A helical minibinder on a CHAP domain-containing protein

The surface covered by the binder lay near the C-terminal end of the target, a CHAP domain-containing protein from Pseudomonadota. It consisted of loops and a short helical stretch, mixing polar and aromatic side chains with positively charged arginines. The binder was a 79-residue minibinder with three helices.

Target sequence: MADPINETAARIIAACESNWDAWKSDCSGFLKAVASDLGVLLQGNANAIGNYLENAADWQNLGTDKATAQMRANSGMLVVGSLNASGHGHVVVIVATDAAHVQPVGYWGRFGSVGRKNTTINYSWNNADLAQVKFYARTIF

Starting design: GSSSEEDEEDVKHLEDKVDGDEKDMSDEELEDFIRFLQELLEEAAGDDSPGKRYYKRKVRALIRRLRRRLARQRRRRRQ

The predicted pose of the binder on its target:
Amino acid sequence: MADPINETAARIIAACESNWDAWKSDCSGFLKAVASDLGVLLQGNANAIGNYLENAADWQNLGTDKATAQMRANSGMLVVGSLNASGHGHVVVIVATDAAHVQPVGYWGRFGSVGRKNTTINYSWNNADLAQVKFYARTIF
Amino acid sequence: GSSSEEDEEDVKHLEDKVDGDEKDMSDEELEDFIRFLQELLEEAAGDDSPGKRYYKRKVRALIRRLRRRLARQRRRRRQ
């Protein structure tokens, strides 16, 4: 049984829920809105965010380590999954969960109506891309 | 409500995932993705706009395709 979701992790989920209706059709917009509510500034499109996160001092680069990404989210860190691509990259917010999953659980916006909340991220990328997704974590205030 | 352009892009996204992933999906992964597609149909059930009718038709076609794949995979394991 996973530990209860801690208060800071719950705050991140609440930020995702409060931004869902306005931003569910915009992947980078959703992330930026959630981050802004949590006191974190992110700018640009998904590719720009991914480039920034890779080298940002305040963000811990977790590589492709999905288990650590989920553990950091469970501990109350803001965790972003990111994959750059020609044209449009994609970004997701990893959130705490009290259930066991093979894949990290996240919220993401996406053009149209296929953004998802509280869903495992294998629905956000095909399998080849999913293997390449990089995760970044930071503390929030 | 989405526009017909958004519905077309949604279908493209779903088709790209199936085209790229189908051959490597386990039985469980196929069952899970079929269930996910069924949820998408339920979410769209009350919307009869032309774009959503196209979207629903295409999602139903993907479900049929994945069910056929799942059946073939199960038959091969028994042989």

All structures here were computed, and every verdict on binding came from a prediction of the interface rather than a measurement. Each variant was made from the best design so far, called the working design, and compared with it.

The first variant combined Lys17→Leu and Asp21→Asn in the binder's first helix. Lys17 had hydrogen-bonded to the target backbone at Asn122 and Trp125 and touched Asn126, while Asp21 lay against target Asn126 and Asn127. The pair came out far ahead in the prediction and entered the working design. Leu17 nestled against target Tyr123, Trp125 and Asn126, and Asn21 kept the aspartate's contacts, including a hydrogen bond to the Asn127 backbone. Binder His13 gained a hydrogen bond to the target's Tyr123 backbone. Leucine plausibly suited the aromatic patch better than a charged lysine, although neither edit was tested alone.

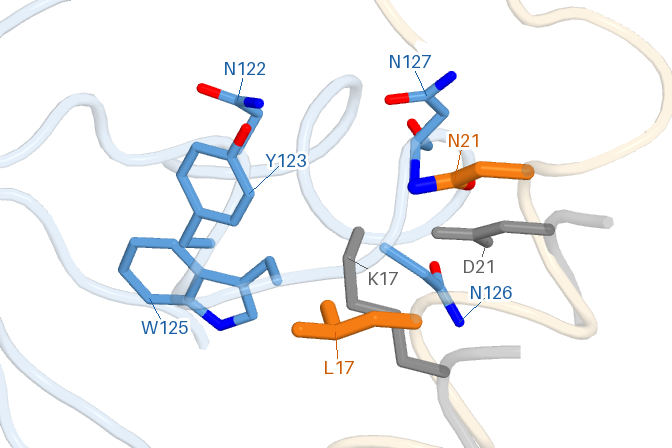
Lys17→Leu and Asp21→Asn beside target Tyr123, Trp125, Asn126 and Asn127, with old side chains gray, new ones orange and target residues blue. These views use one predicted model apiece and draw its polar contacts as dashes; the text counts only contacts that most of the models share.

Next came Leu17→Phe, at that aromatic patch, with Glu43→Arg, at a second-helix residue that formed a salt bridge with target Arg116. Binding was predicted to weaken greatly, and no reliable binding position emerged. The ring may have been too bulky, or the new arginine may have repelled the target's.

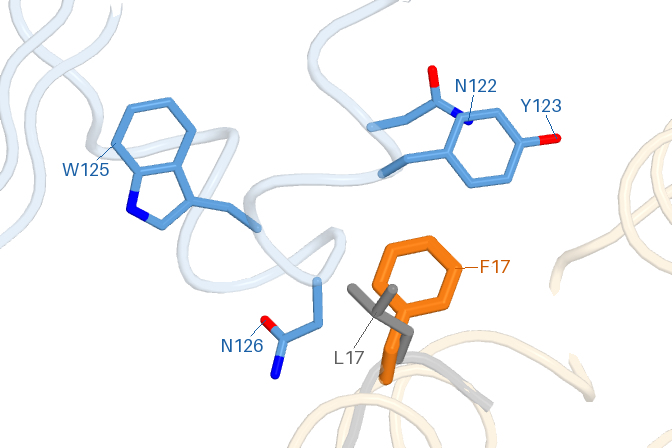
Leu17→Phe, overlaid on the earlier pose, near target Tyr123, Trp125 and Asn126.

Glu6→Met was paired with Asp32→His. Glu6, in the first helix, had rested on target Phe111 and Gly112, and Asp32, in the second, only grazed Tyr123. This variant fell far behind in the prediction and could not be placed with confidence. Both edits removed negative charge facing an arginine-bearing surface, but the old contacts offered no firm explanation.

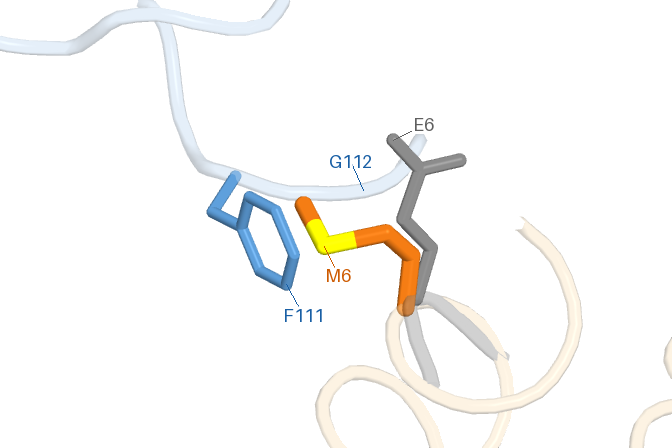
Glu6→Met, overlaid on the earlier pose, near target Phe111 and Gly112.

Phe36→Pro and Glu39→Ser both altered the second helix, where Phe36 lay against target Arg116 and Tyr123 and Glu39 paired with the charge of Arg116. A large reduction in affinity was expected, and the binder's placement became uncertain. Proline probably disturbed the helix while removing an aromatic contact, and serine could not form a salt bridge.

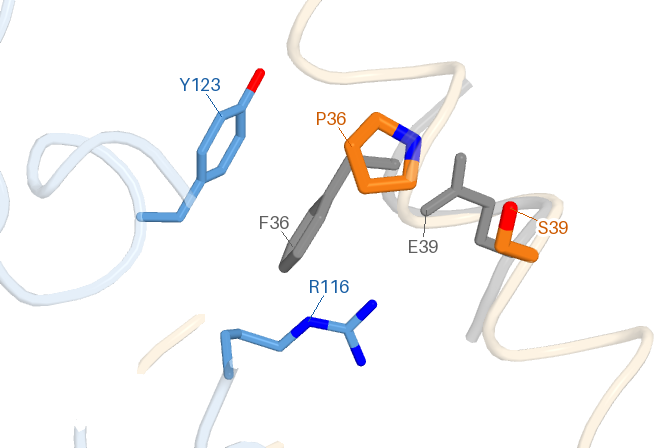
Phe36→Pro and Glu39→Ser, overlaid on the earlier pose, near target Arg116 and Tyr123.

Another variant joined Leu40→Phe in the second helix to Tyr55→His in the third. The old residues had brushed target Arg116 and Val114, respectively. It came out behind in the prediction. Phe40 reached both Val114 and Arg116, but His55 made no lasting contact, and the binder lost Glu39's salt bridge and Lys52's hydrogen bond to target Ser113. The added packing may have come at the expense of those polar interactions.

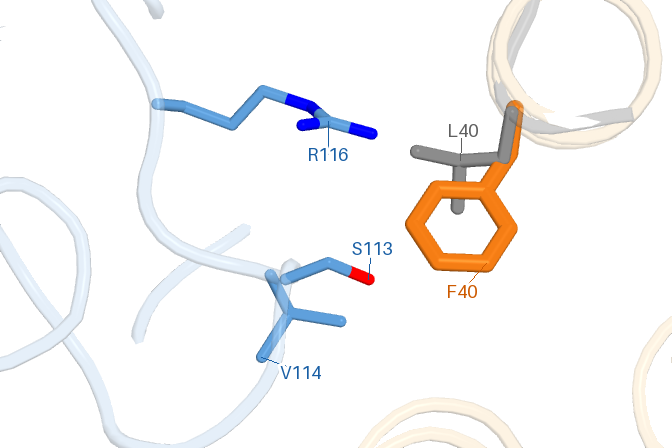
Leu40→Phe beside target Ser113, Val114 and Arg116.

Glu9→Ala shortened a first-helix side chain that had leaned on target Phe111. It was predicted to strengthen binding and was carried forward. The binder shifted, bringing Ala9 against target Ser113. Binder Glu6 left target Phe111 and Gly112 to touch Ser113 and hydrogen-bond to Ser25, and the backbone of binder Asp10 bonded to Ser113. The small, helix-favoring alanine probably let the helix settle more comfortably against this loop.

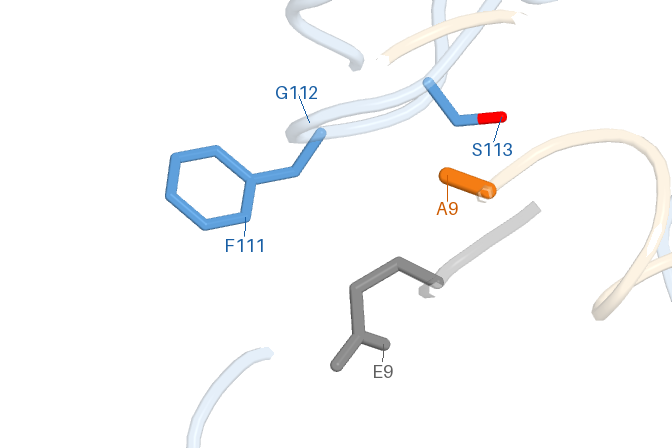
Glu9→Ala beside target Phe111, Gly112 and Ser113.

Glu5→Gln and Glu6→Phe then changed Glu6, with its new contacts, and a neighbor that scarcely reached target Gly112. The prediction put the pair far behind. Gln5 had no steady partner, and Phe6 spread over target Gly112, Ser113 and Val114. Binder Asp10 gained a hydrogen bond to Ser113 but lost its Val114 contact and a salt bridge to Arg116, which may account for the decline.

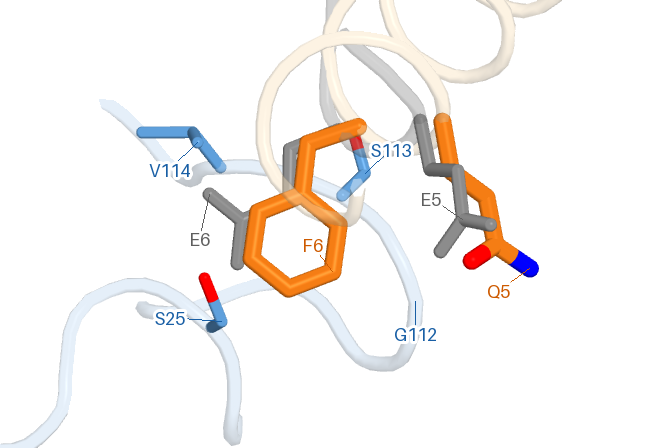
Glu6→Phe and Glu5→Gln beside target Ser25, Gly112, Ser113 and Val114.

Leu40→Met changed a residue now resting on target Arg116. The edit was expected to reduce affinity. Methionine kept that contact, while binder Asp10 slipped off target Val114. The branched leucine may have supported the local fit better than a longer, more flexible chain.

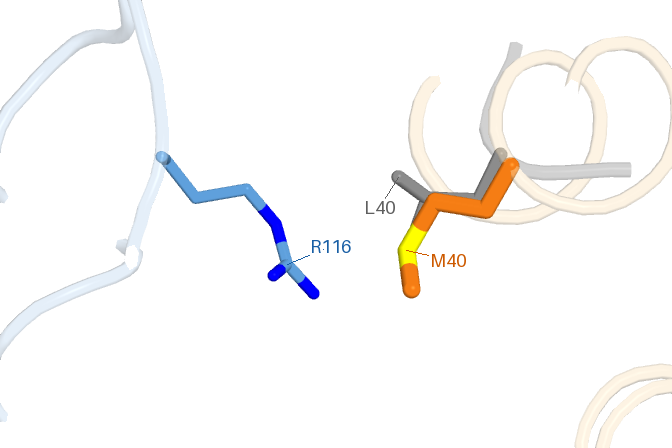
Leu40→Met beside target Arg116.

Glu15→Gln neutralized a first-helix residue with no steady contact on the target. Predicted binding was essentially unchanged, and the edit was not kept. Glutamine also stayed clear of the target, which likely explained the indifference, although the backbone of binder Phe33 picked up a hydrogen bond to target Tyr123.

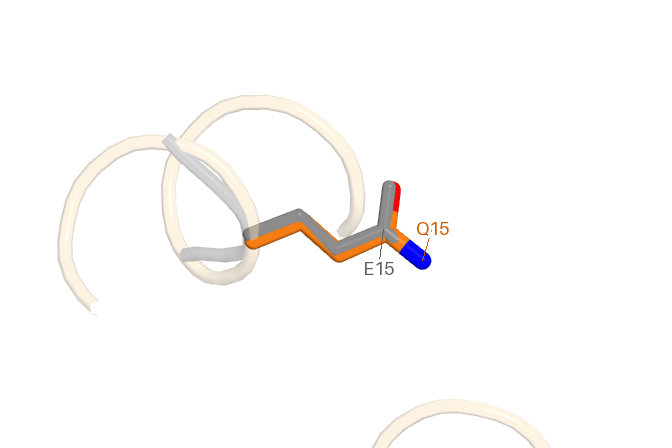
Glu15→Gln, with no target residue close enough to be drawn.

Glu6→Asp shortened the side chain bonded to target Ser25, and the accompanying Leu17→Tyr enlarged the one against Tyr123, Trp125 and Asn126. Together they were predicted to weaken binding sharply, leaving no dependable model of the complex. A ring at position 17 may again have crowded the patch, though the shorter acid could also have contributed.

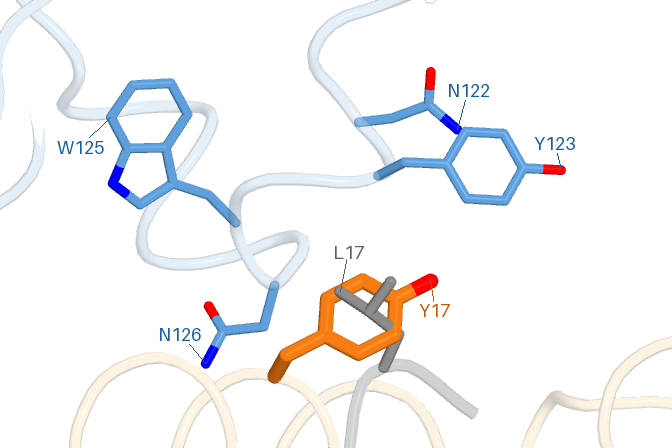
Leu17→Tyr near target Tyr123, Trp125 and Asn126.

Asp10→Pro was tried with Phe33→Ala. Asp10 had engaged target Ser113, Val114 and Arg116, and Phe33, in the second helix, had packed against Tyr123. The variant landed far behind in the prediction, without a well-defined position on the target. Proline removed the charge pairing and probably strained the first helix, while alanine gave up an aromatic contact.

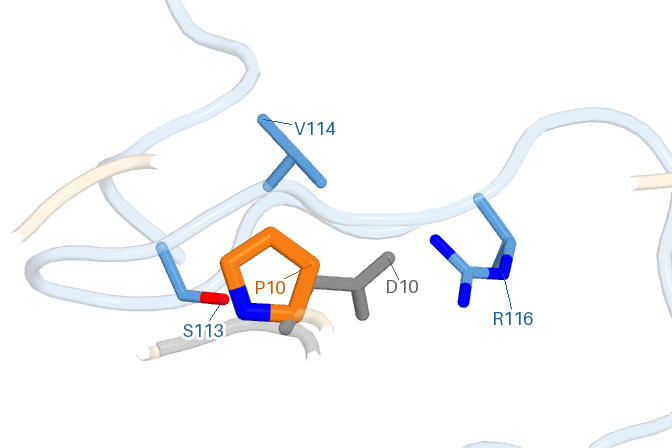
Asp10→Pro, overlaid on the earlier pose, near target Ser113, Val114 and Arg116.

Glu6→Asp and Leu40→Phe were then combined, replacing residues that touched target Ser25 and Ser113, and Arg116, respectively. They were expected to reduce affinity greatly. The binder moved, with Asp6 on target Gly112 and Phe40 on Val114 and Arg116. Binder Glu39 and Glu43 gained salt bridges to Arg116, but Asp10 lost its own, and both Ala9 and Asp10 let go of Ser113. The second helix's gains apparently could not repay the first helix's losses.

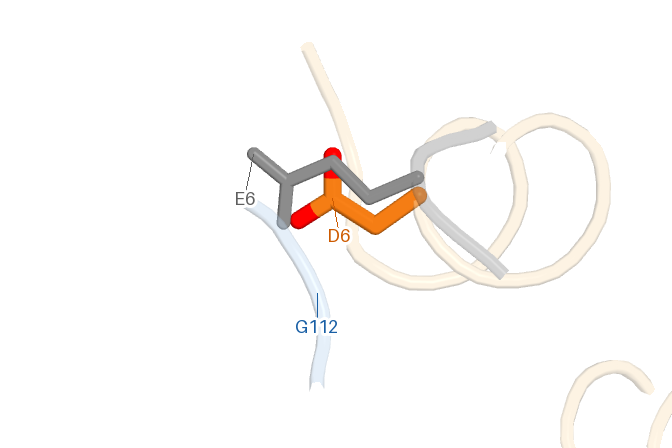
Glu6→Asp near target Gly112, with the old binder overlaid on the new pose.

His13→Glu altered a first-helix residue that lay against target Arg110 and hydrogen-bonded to the Tyr123 backbone. This single edit came out far behind in the prediction, and no convincing binding arrangement remained. An acid beside an arginine might seem attractive, but glutamate lacks histidine's flat ring and ordinarily cannot donate a hydrogen bond, and either feature may have been needed.

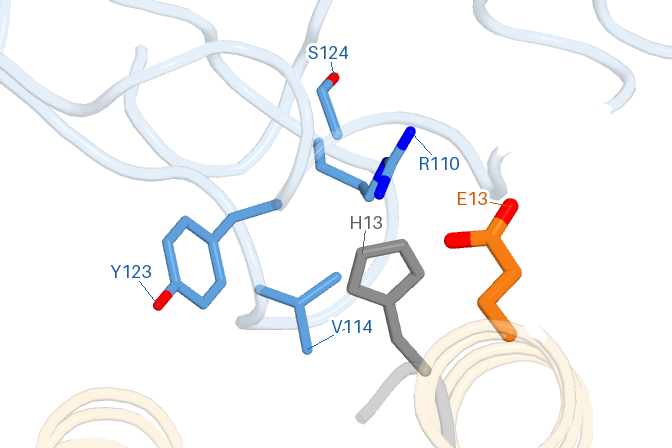
His13→Glu near target Arg110, Val114, Tyr123 and Ser124.

Glu6→Tyr accompanied Phe36→Leu. Glu6 had contacted target Ser25 and Ser113, and Phe36 had covered Arg116, Thr119 and Tyr123. The prediction placed the variant about level with the working design, which was retained. In a shifted pose, Tyr6 lay on target Ser113 and Val114, and Leu36 on Asn122 and Tyr123. Binder His13 and Leu14 gained packing on Tyr123, perhaps offsetting the contacts that Ala9 and Asp10 lost on the target loop.

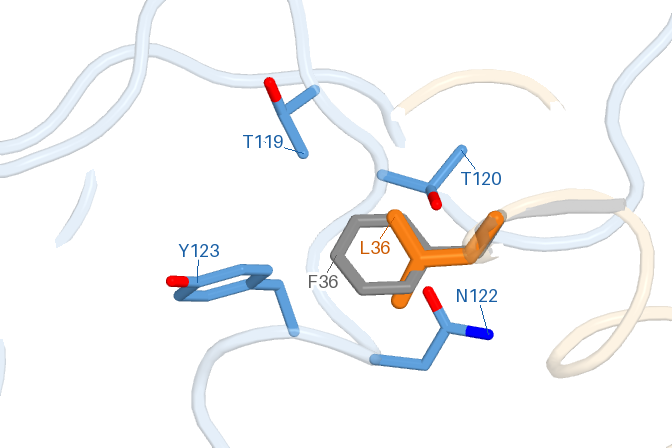
Phe36→Leu near target Thr119, Asn122 and Tyr123, with the old binder overlaid on the new pose.

Glu6→Leu was tested alone, removing the side chain hydrogen-bonded to target Ser25. Expected affinity stayed about the same, and Glu6 was kept. Leucine packed against target Ser113 and Val114, which may have compensated for the lost bond. Position 6 therefore did not seem to require a charge.

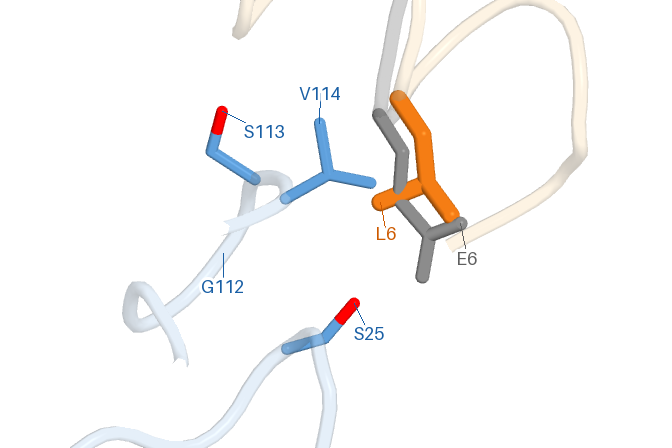
Glu6→Leu beside target Ser25, Ser113 and Val114.

Asp10→Asn and Phe36→Asn changed two residues that met at target Arg116, the first through a salt bridge and the second through packing. A much weaker interaction was predicted, with no trustworthy placement. Asparagine could supply neither the charge nor the broad nonpolar face, and either loss might have been responsible.

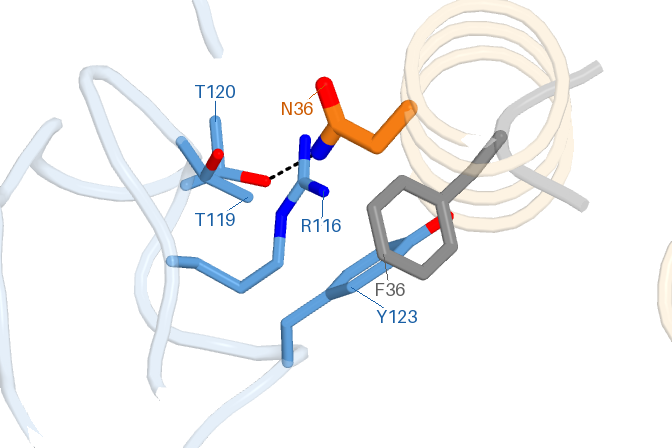
Phe36→Asn near target Arg116, Thr119 and Tyr123.

Phe36→Asn was also paired with Phe33→Tyr, changing both rings that lay against target Tyr123. This combination finished far behind in the prediction, and its position was unresolved. The recurrence cast suspicion on a small polar residue at position 36, without clearing tyrosine at 33.

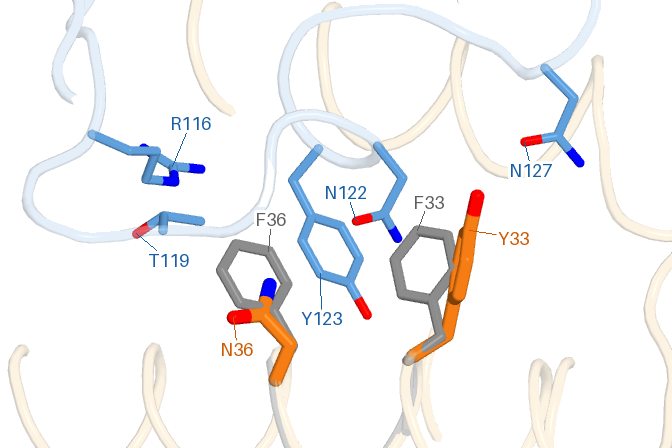
Phe36→Asn and Phe33→Tyr, overlaid on the earlier pose, near target Arg116, Thr119 and Tyr123.

Leu17→Phe came with Asn21→Asp, which restored the starting residue at the contact with target Asn126 and Asn127. Leu17 had been seated against Tyr123 and Trp125. Predicted affinity dropped steeply, and the binder found no settled position. Since Asp21 had been compatible with the starting complex, the ring at 17 seemed the likelier cause.

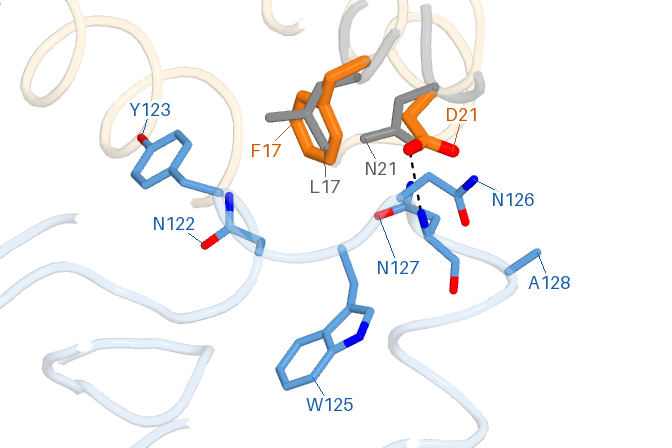
Leu17→Phe and Asn21→Asp near target Tyr123, Trp125, Asn126 and Asn127.

Gly20→Ser and Phe33→Trp changed a first-helix residue with no steady target contact and a second-helix ring lying against target Tyr123. The pair was expected to enhance affinity and joined the working design. Ser20 touched target Asn126, and Trp33 stayed against Tyr123. Binder Glu29 gained a hydrogen bond to target Asn127, as did the Gly1 backbone to target Lys24. Serine may have steadied the helix and tryptophan broadened the aromatic contact, but their contributions were not separated.

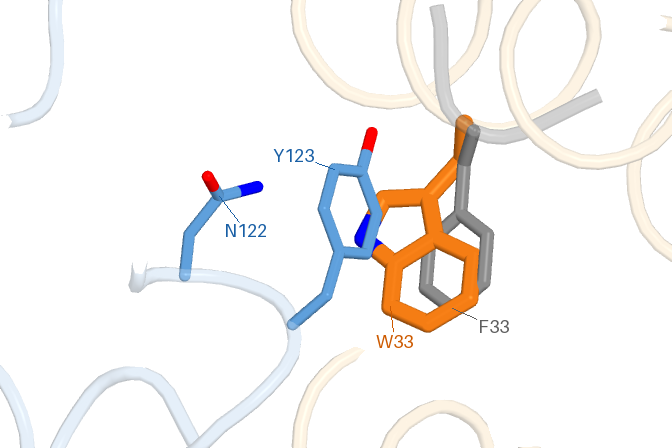
Phe33→Trp beside target Asn122 and Tyr123.

That variant was the best overall, far ahead of the starting design in the prediction and with a confidently modelled interface. It carried Glu9→Ala, Lys17→Leu, Gly20→Ser, Asp21→Asn and Phe33→Trp.

Final design: GSSSEEDEADVKHLEDLVDSNEKDMSDEELEDWIRFLQELLEEAAGDDSPGKRYYKRKVRALIRRLRRRLARQRRRRRQ

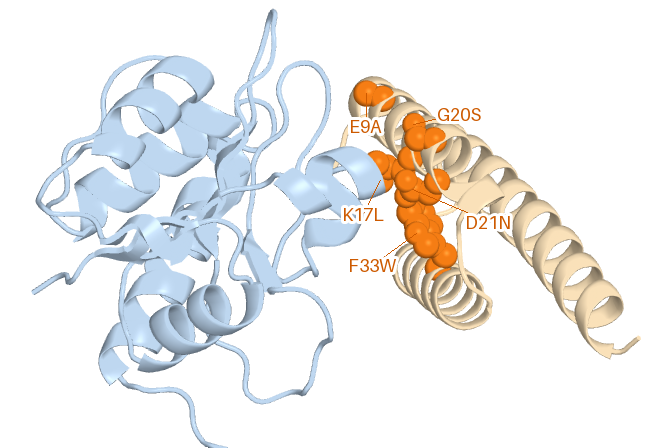
The whole final complex, with the target pale blue, the binder pale orange and side chains that differ from the start as orange spheres.

The predictions favored a binder that surrounded target Tyr123, with leucine at binder position 17, a large aromatic at 33, a hydrophobic residue at 36, and histidine at 13 to touch target Arg110 and bond to the Tyr123 backbone. Along the target's Ser113 to Arg116 loop, they favored a small alanine at 9, aspartate at 10 to pair with Arg116, and leucine at 40. Small, neutral polar residues at 20 and 21 suited target Asn126 and Asn127. Position 6 accepted glutamate or leucine, and position 15 accepted glutamine as readily as glutamate.

The clearest edits to avoid were glutamate at 13 and methionine at 40, each disfavored on its own. Rings at 17, phenylalanine at 40, aspartate at 6, asparagine at 36 and prolines in the interface helices also fared poorly in the predictions, though always alongside a second edit.